Client: An arginine on one of the target's strands meets both CDR1 and CDR3 of my nanobody. The target is a fluoroacetyl-CoA-specific thioesterase-like domain-containing protein from Actinomycetes.

Target sequence: MQIWRTPETVDLLTAAVAPGDRIDRSFEVGAGMLTDHVPGSPPVLSTPALIGLLEDTAAGILRPRLAPGASSVGTWIGVHHRAPALSGDRVDVAATVATVAGRWITFDVTASVAGRVIGNGQVTQTLIRATKA

Starting nanobody: QVQLVESGGGVVQAGGSLRLSCAASGSKLYYYPTAWYRQAPGNVRRLVAAILPSSYFKNYEDSVRGRFTISRDNAENTVSLQMNSLKPEDTAIYYCNVDLTSISSTKSYKSWGQGTQVTVSS

In silico complex, binder last:
């Protein structure tokens, strides 16, 4: 089986991305992001919501650069959920391009509340050509 | 260079409904997190509802959960807020917001509409 060469990335993006390119966003934790699985404890930011914030932020570098007919999709996620966040907390999310391997772009991602890391890891976005049915 | 125009505000009796709409030009809303904020007289602007590009995650302030619904129409490039069971404490100016990213800078910034007034009488 042959590993794909660096393919048509220029055909799927209108501007290149490179290792070190970074996006930062902030989100307020609200009712739709919480879990209450621990009785007697306040609801906390759920792991699925944390992952969603990390992945969406990483994809935010790519979306405005997508060529016509192109999309980016999440294809791998590896995240540690290190600490809780409560309703009303401001979650600061950073995503930095770590590697570019053809259509696969992997980001280092970090989420923090008031400077304390609450989650970190990596996300891979894959560039694809949208299919017409 | 995104312009946001809110509409749908007005005066309504408590228990009534309104639907706010925010039309965007200059970029596609599904690229970015979008939200509605509100500001009551003498208060700071506060988040009401947000929707991520994937539409998997919608976020609501506790006081509106179950009464308000945020939605996005990608074909019309609009974000809407359906407001049901309105209360006098919902009276505020409502603002549409987009969290943009510049291609020439990796910093994000927020773009705002001019706002639409919602007044709920008892």
């Amino acid at each position: 089986m042959q590993i794909w060469r660096t393919p048509e990335t220029v055909d799927l993006l209108t501007a290149a991305v490179a290792p070190g390119d970074r996006i930062d966003r902030s989100f307020e934790v609200g009712a739709g992001m919480l879990t209450d699985h621990v009785p007697g404890s306040p609801p906390v930011l759920s792991t699925p919501a944390l992952i969603g914030l990390l992945e969406d932020t990483a994809a935010g570098i790519l979306r405005p650069r997508l060529a016509p007919g192109a999309s980016s999709v999440g294809t791998w996620i590896g995240v540690h959920h290190r600490a809780p966040a409560l309703s009303g907390d401001r979650v600061d999310v950073a995503a930095t391009v770590a590697t570019v391997a053809g259509r696969w772009i992997t980001f280092d991602v970090t989420a923090s509340v008031a400077g304390r890391v609450i989650g970190n890891g990596q996300v891979t976005q894959t560039l694809i050509r949208a299919t017409k049915a | 260079q995104v312009q946001l125009v809110e509409s749908g505000g007005g005066v309504v009796q408590a228990g009534g409904s309104l639907r706010l709409s925010c039309a965007a030009s200059g970029s596609k809303l599904y690229y970015y997190p979008t939200a509605w904020y509100r500001q009551a007289p003498g208060n700071v602007r506060r988040l009401v509802a947000a929707i991520l590009p994937s539409s998997y995650f919608k976020n609501y302030e506790d006081s509106v959960r179950g009464r308000f619904t945020i939605s996005r129409d990608n074909a019309e490039n609009t974000v809407s807020l359906q407001m049901n069971s309105l209360k006098p404490e919902d009276t505020a100016i409502y603002y549409c917001n987009v969290d943009l990213t510049s291609i020439s800078s990796t910093k994000s910034y927020k773009s705002w509409g001019q706002g639409t007034q919602v007044t709920v009488s008892s």

Consultant: That is Arg25, which forms a salt bridge with the binder's Asp99, numbering each chain sequentially rather than by an antibody scheme. All structures and binding effects here are computed estimates, untested by experiment.

Client: What happens with Tyr32 to Lys in CDR1? The tyrosine only grazes the target's Arg25 and Pro64.

Consultant: The mutant scores far below the starting design. It has no reliable pose, so the cause is uncertain, but a positive charge near Arg25 may be repelled.

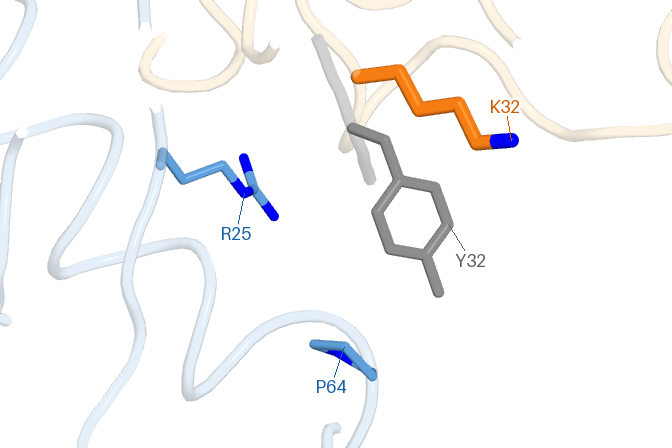
Tyr32 to Lys, with the old side chain gray, the new one orange, and the target's Arg25 and Pro64 blue. In every panel, a dashed line is a polar contact in that particular model; the description keeps to bonds found in a majority of the models.

Client: Next door, Pro33 rests against the target's Arg25 and Phe27. What about Pro33 to Glu?

Consultant: That is expected to reduce affinity sharply. No trustworthy complex emerges, even though glutamate could in principle pair with arginine. The proline's compact, rigid ring may matter more than charge.

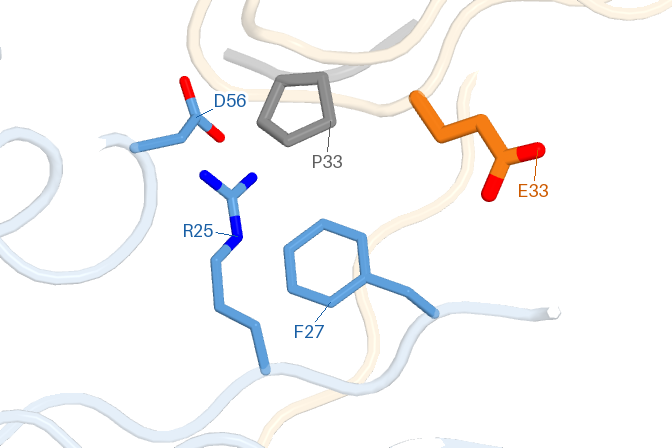
Pro33 to Glu, beside the target's Arg25, Phe27 and Asp56.

Client: And Ile103 to Gly in CDR3, where the isoleucine leans on the target's Pro64?

Consultant: It scores about level with the start and is not kept. Glycine only brushes the target's Arg22, Ile23 and Arg65. Hydrogen bonds between CDR3 and the target's strand rearrange, so gains may offset losses.

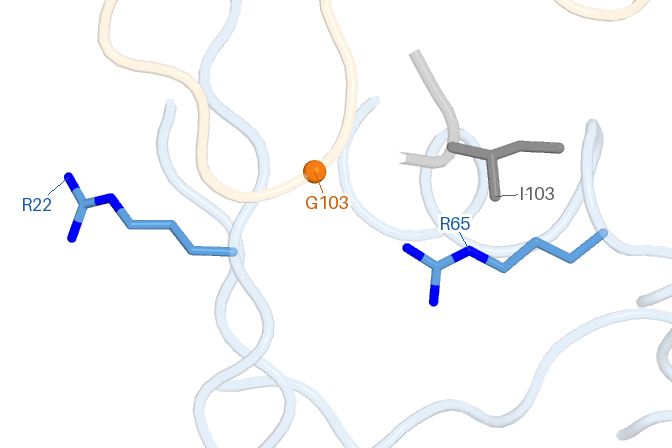
Ile103 to Gly near the target's Arg22 and Arg65, with the old binder laid onto the new pose.

Client: Thr101 touches the target's Ile23 and hydrogen-bonds to Arg25. How does Thr101 to Met fare?

Consultant: Predicted affinity hardly moves, so threonine stays. Methionine lies against the target's Ile23 and Ile61 but gives up the hydrogen bond, plausibly an even trade of polar for nonpolar contact.

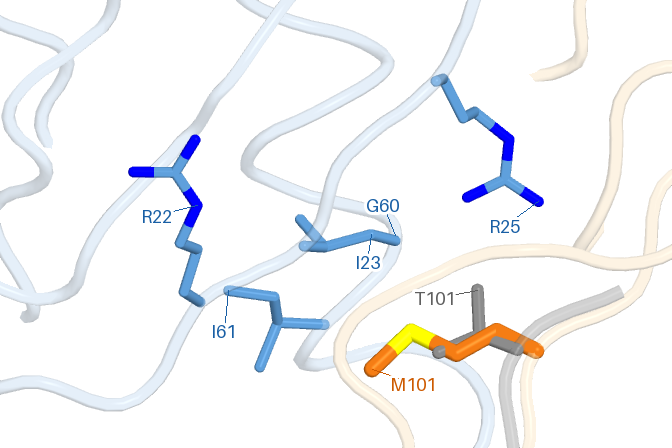
Thr101 to Met, with the target's Ile23, Arg25 and Ile61.

Client: What of Pro33 to Asn, replacing the ring on the target's Arg25 and Phe27 with a neutral amide?

Consultant: This one scores far below the start, with no dependable pose. Since a neutral residue also does poorly, charge alone probably does not explain the glutamate result.

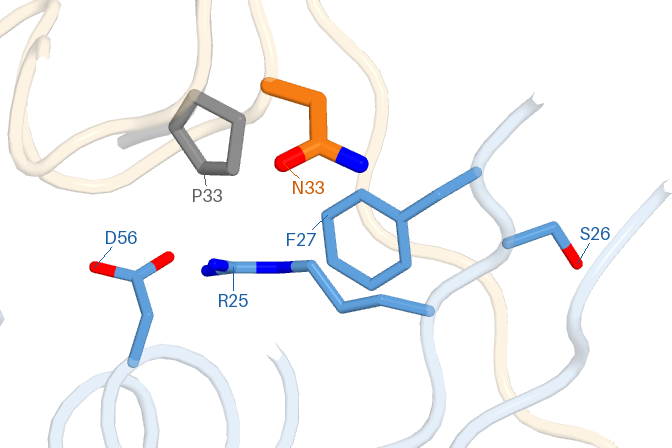
Pro33 to Asn, near the target's Arg25, Ser26, Phe27 and Asp56.

Client: In CDR2, Pro53 sits against the target's Asp56 and Arg63. What does Pro53 to Ala do?

Consultant: It is expected to enhance affinity, and this mutant becomes the working design. The alanine backbone hydrogen-bonds to Asp56, probably because it has the amide hydrogen that proline lacks. The binder's Tyr31 also gains a backbone hydrogen bond to the target's Arg63 and contact with Leu66.

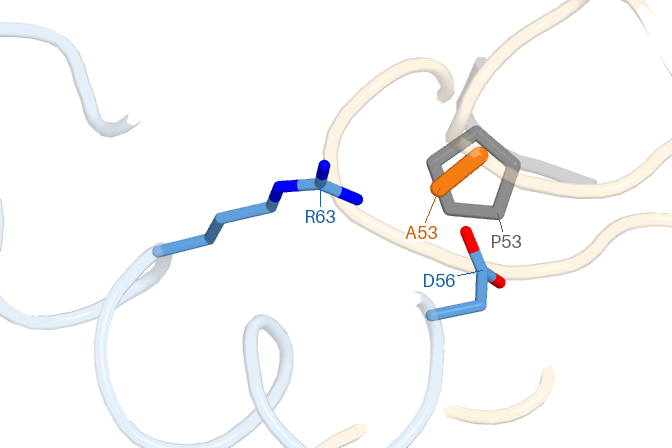
Pro53 to Ala, with the target's Asp56 and Arg63.

Client: How about Ser108 to Thr in CDR3? The serine hydrogen-bonds to the target's Asp24 backbone and touches Arg25.

Consultant: The mutant scores above the working design, so Thr108 is carried forward with Ala53. Threonine keeps both interactions and also reaches the target's Ile23. Its extra methyl group likely adds nonpolar contact while the hydroxyl still serves the strand.

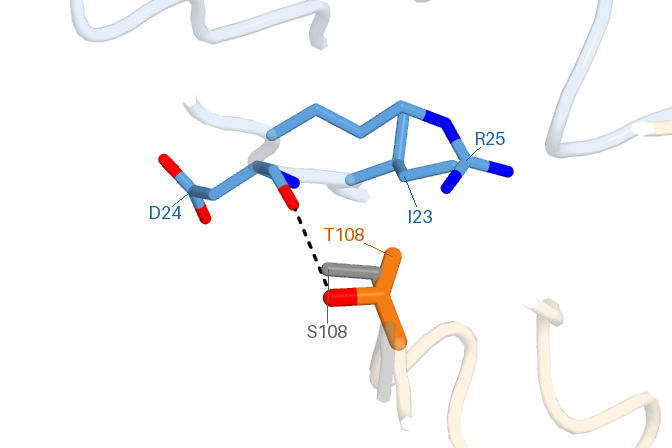
Ser108 to Thr, alongside the target's Ile23, Asp24 and Arg25.

Client: Phe57 in CDR2 lies against the target's Pro48 and Ala49. What is predicted for Phe57 to Glu?

Consultant: A large reduction in affinity is expected. The binder cannot be placed with confidence, but a carboxylate would seem a poor match for that nonpolar patch.

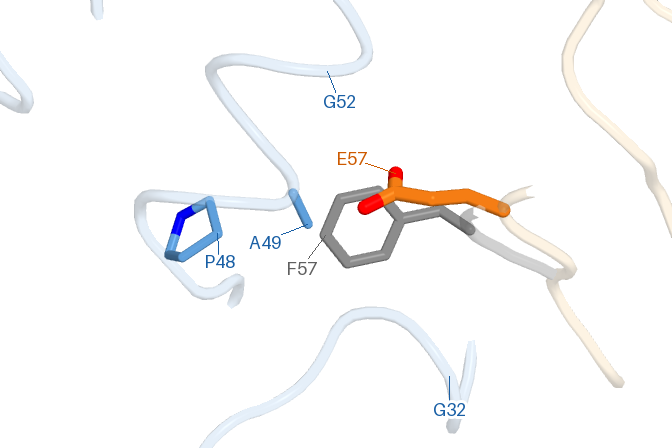
Phe57 to Glu, near the target's Pro48, Ala49 and Gly52.

Client: Ile103 now touches the target's Pro64 and bonds through its backbone to the target's Arg65. And Ile103 to Asp?

Consultant: That scores far below the working design. Aspartate merely skims the target's Arg22 and Arg65, while the binder's Asp99 and Thr101 lose hydrogen bonds to Arg25. Glycine is tolerated in the starting design, so the likelier problem is a charge that finds no salt bridge, rather than lost bulk.

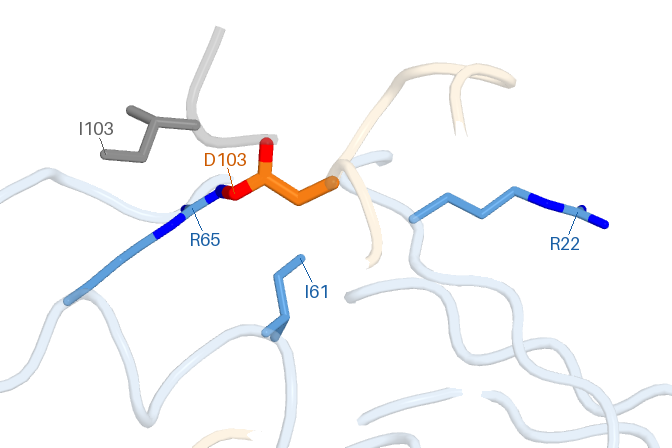
Ile103 to Asp near the target's Arg22, Ile61 and Arg65, with the old binder laid onto the new pose.

Client: Suppose Pro33 to Asn comes with Thr101 to Gln. The proline contacts the target's Arg25, while the threonine touches Ile23, Gly60 and Pro64 and hydrogen-bonds to Arg25 and the Gly60 backbone.

Consultant: Together they are expected to reduce affinity greatly, and no credible pose results. Asn33 does similar harm alone, so this says little about glutamine.

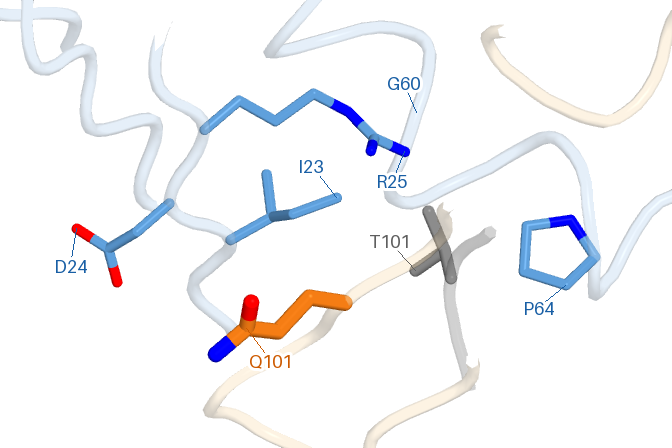
Thr101 to Gln, with the target's Ile23, Arg25, Gly60 and Pro64.

Client: What about Tyr31 to Trp in CDR1? The tyrosine meets the target's Arg63 and Leu66, with a backbone hydrogen bond to Arg63.

Consultant: It scores about the same as the working design, which stays as it is. Tryptophan keeps the Arg63 interactions and exchanges Leu66 for Pro64, so the larger ring appears to add nothing overall.

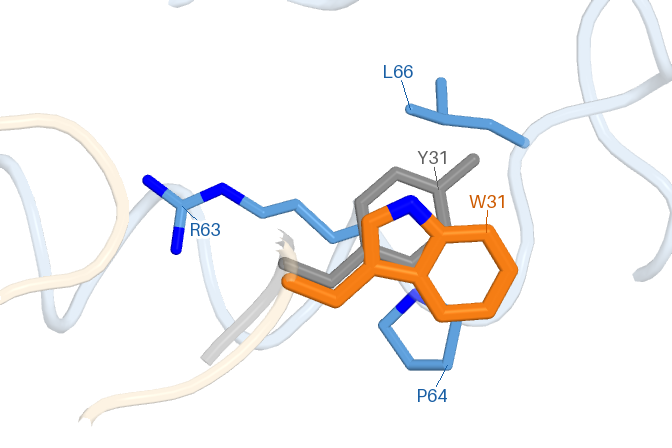
Tyr31 to Trp, beside the target's Arg63, Pro64 and Leu66.

Client: And Pro33 to His, putting a different ring where proline meets the target's Arg25?

Consultant: The mutant scores far below the working design, and its binding mode is unresolved. With acid, amide and imidazole all disfavored, I infer that proline's shape or backbone restraint is what counts.

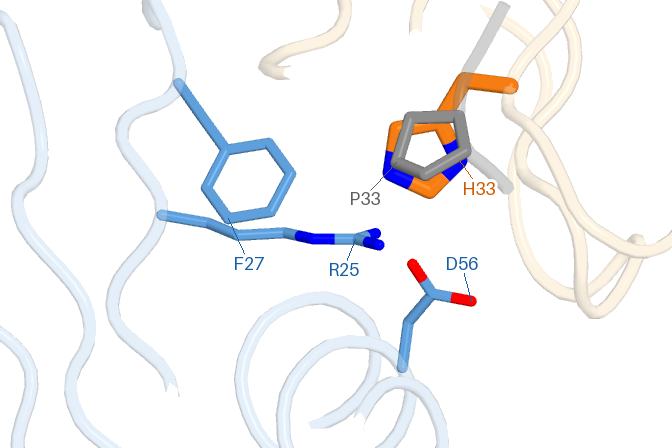
Pro33 to His, with the target's Arg25, Phe27 and Asp56.

Client: Take Tyr31 to Thr together with Phe57 to Leu. The tyrosine contacts the target's Arg63 and Leu66, and the phenylalanine contacts Pro48 and Ala49.

Consultant: The pair is expected to enhance affinity, and both mutations enter the working design. Thr31 rests on the target's Arg63 and Pro64 without the backbone hydrogen bond, and Leu57 nestles among the target's Met33, Ala49 and Leu53. The binder's Asp62 also gains a hydrogen bond to the target's Ser87. Branched leucine may fit that nonpolar patch better than a flat ring, but neither mutation can be credited separately.

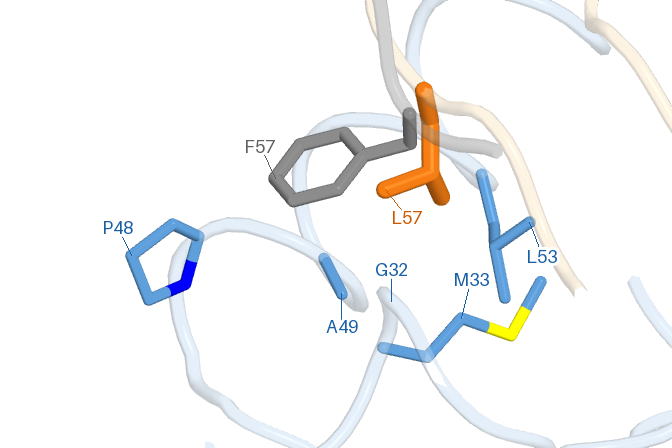
Phe57 to Leu, with the target's Met33, Pro48, Ala49 and Leu53.

Client: Asp99 in CDR3 lies against the target's Arg25, making the salt bridge and a backbone hydrogen bond. What follows from Asp99 to Tyr?

Consultant: It scores far below the working design. Tyrosine makes only glancing contact with the target's Ser26, and this position's hold on Arg25 is gone. Losing the charge pair is the likely cause.

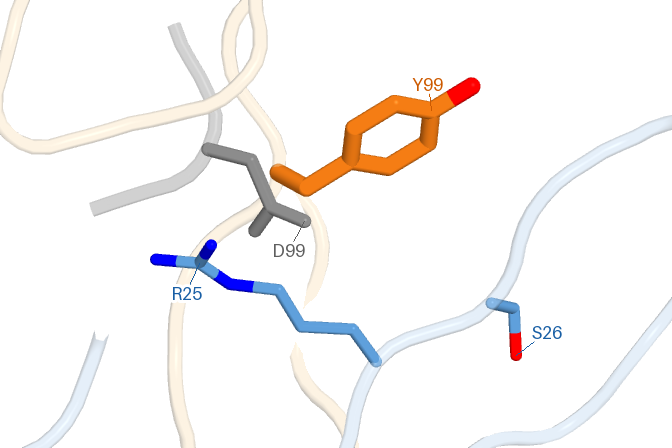
Asp99 to Tyr, near the target's Arg25 and Ser26.

Client: Ala53 now touches the target's Arg63. How does Ala53 to Met compare?

Consultant: The mutation is expected to reduce affinity substantially, so alanine stays. Methionine spreads over the target's Asp56, Ala59, Gly60 and Arg63, with a backbone hydrogen bond to Asp56, which hardly explains a loss. Elsewhere, though, the binder's Leu57 leaves the target's Met33, and Asp99 and Thr101 lose some contact with Arg25. The extra bulk may nudge the binder out of position.

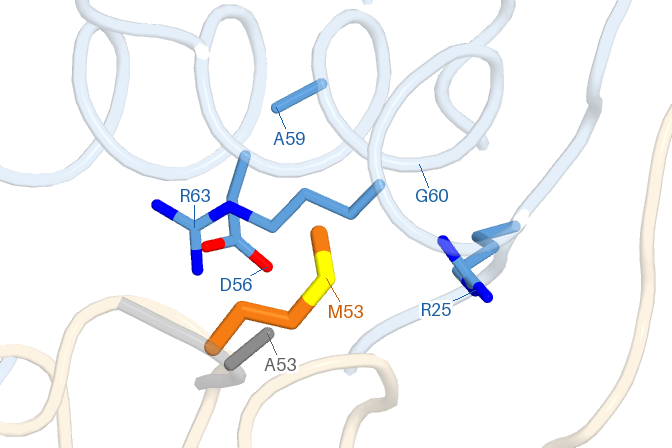
Ala53 to Met, with the target's Arg25, Asp56, Ala59, Gly60 and Arg63.

Client: Which design comes out best overall?

Consultant: The one combining Tyr31 to Thr, Pro53 to Ala, Phe57 to Leu and Ser108 to Thr. It scores far above the start, and its interface is predicted with confidence.

Final sequence: QVQLVESGGGVVQAGGSLRLSCAASGSKLYTYPTAWYRQAPGNVRRLVAAILASSYLKNYEDSVRGRFTISRDNAENTVSLQMNSLKPEDTAIYYCNVDLTSISSTKTYKSWGQGTQVTVSS

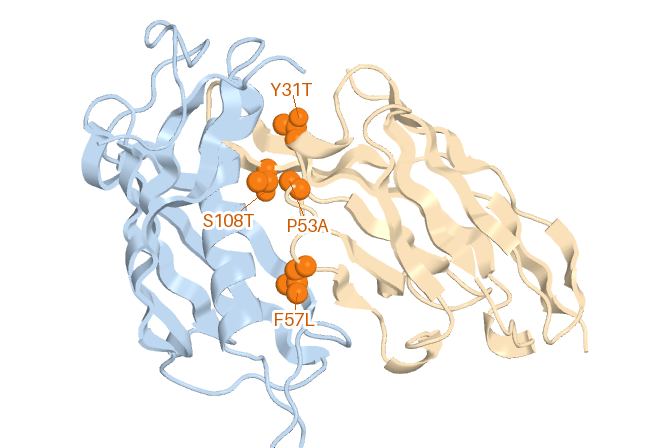
The whole final complex, with the target pale blue, the binder pale orange, and side chains that differ from the start as orange spheres.

Client: So what does this target want from a binder?

Consultant: The predictions favor surrounding the target's Arg25, with the binder's Asp99 pairing with its charge and Pro33 resting against it. Nearby, they prefer threonine at binder position 108, whose hydroxyl and methyl suit the target's Asp24 backbone and Ile23.

Facing the target's helices, they favor a small residue with a free backbone amide at binder position 53 and a nonpolar one at 57, best seen as Leu57 paired with Thr31. Binder positions 31, 101 and 103 look more forgiving, accepting tryptophan, methionine and glycine respectively.

They argue against replacing the binder's Pro33 or Asp99, putting a long side chain at 53, or introducing lysine at 32 or an acid at 57 or 103. Although the site is rich in arginine, every newly introduced acid here is expected to reduce affinity, so a nearby opposite charge is not reason enough to add one.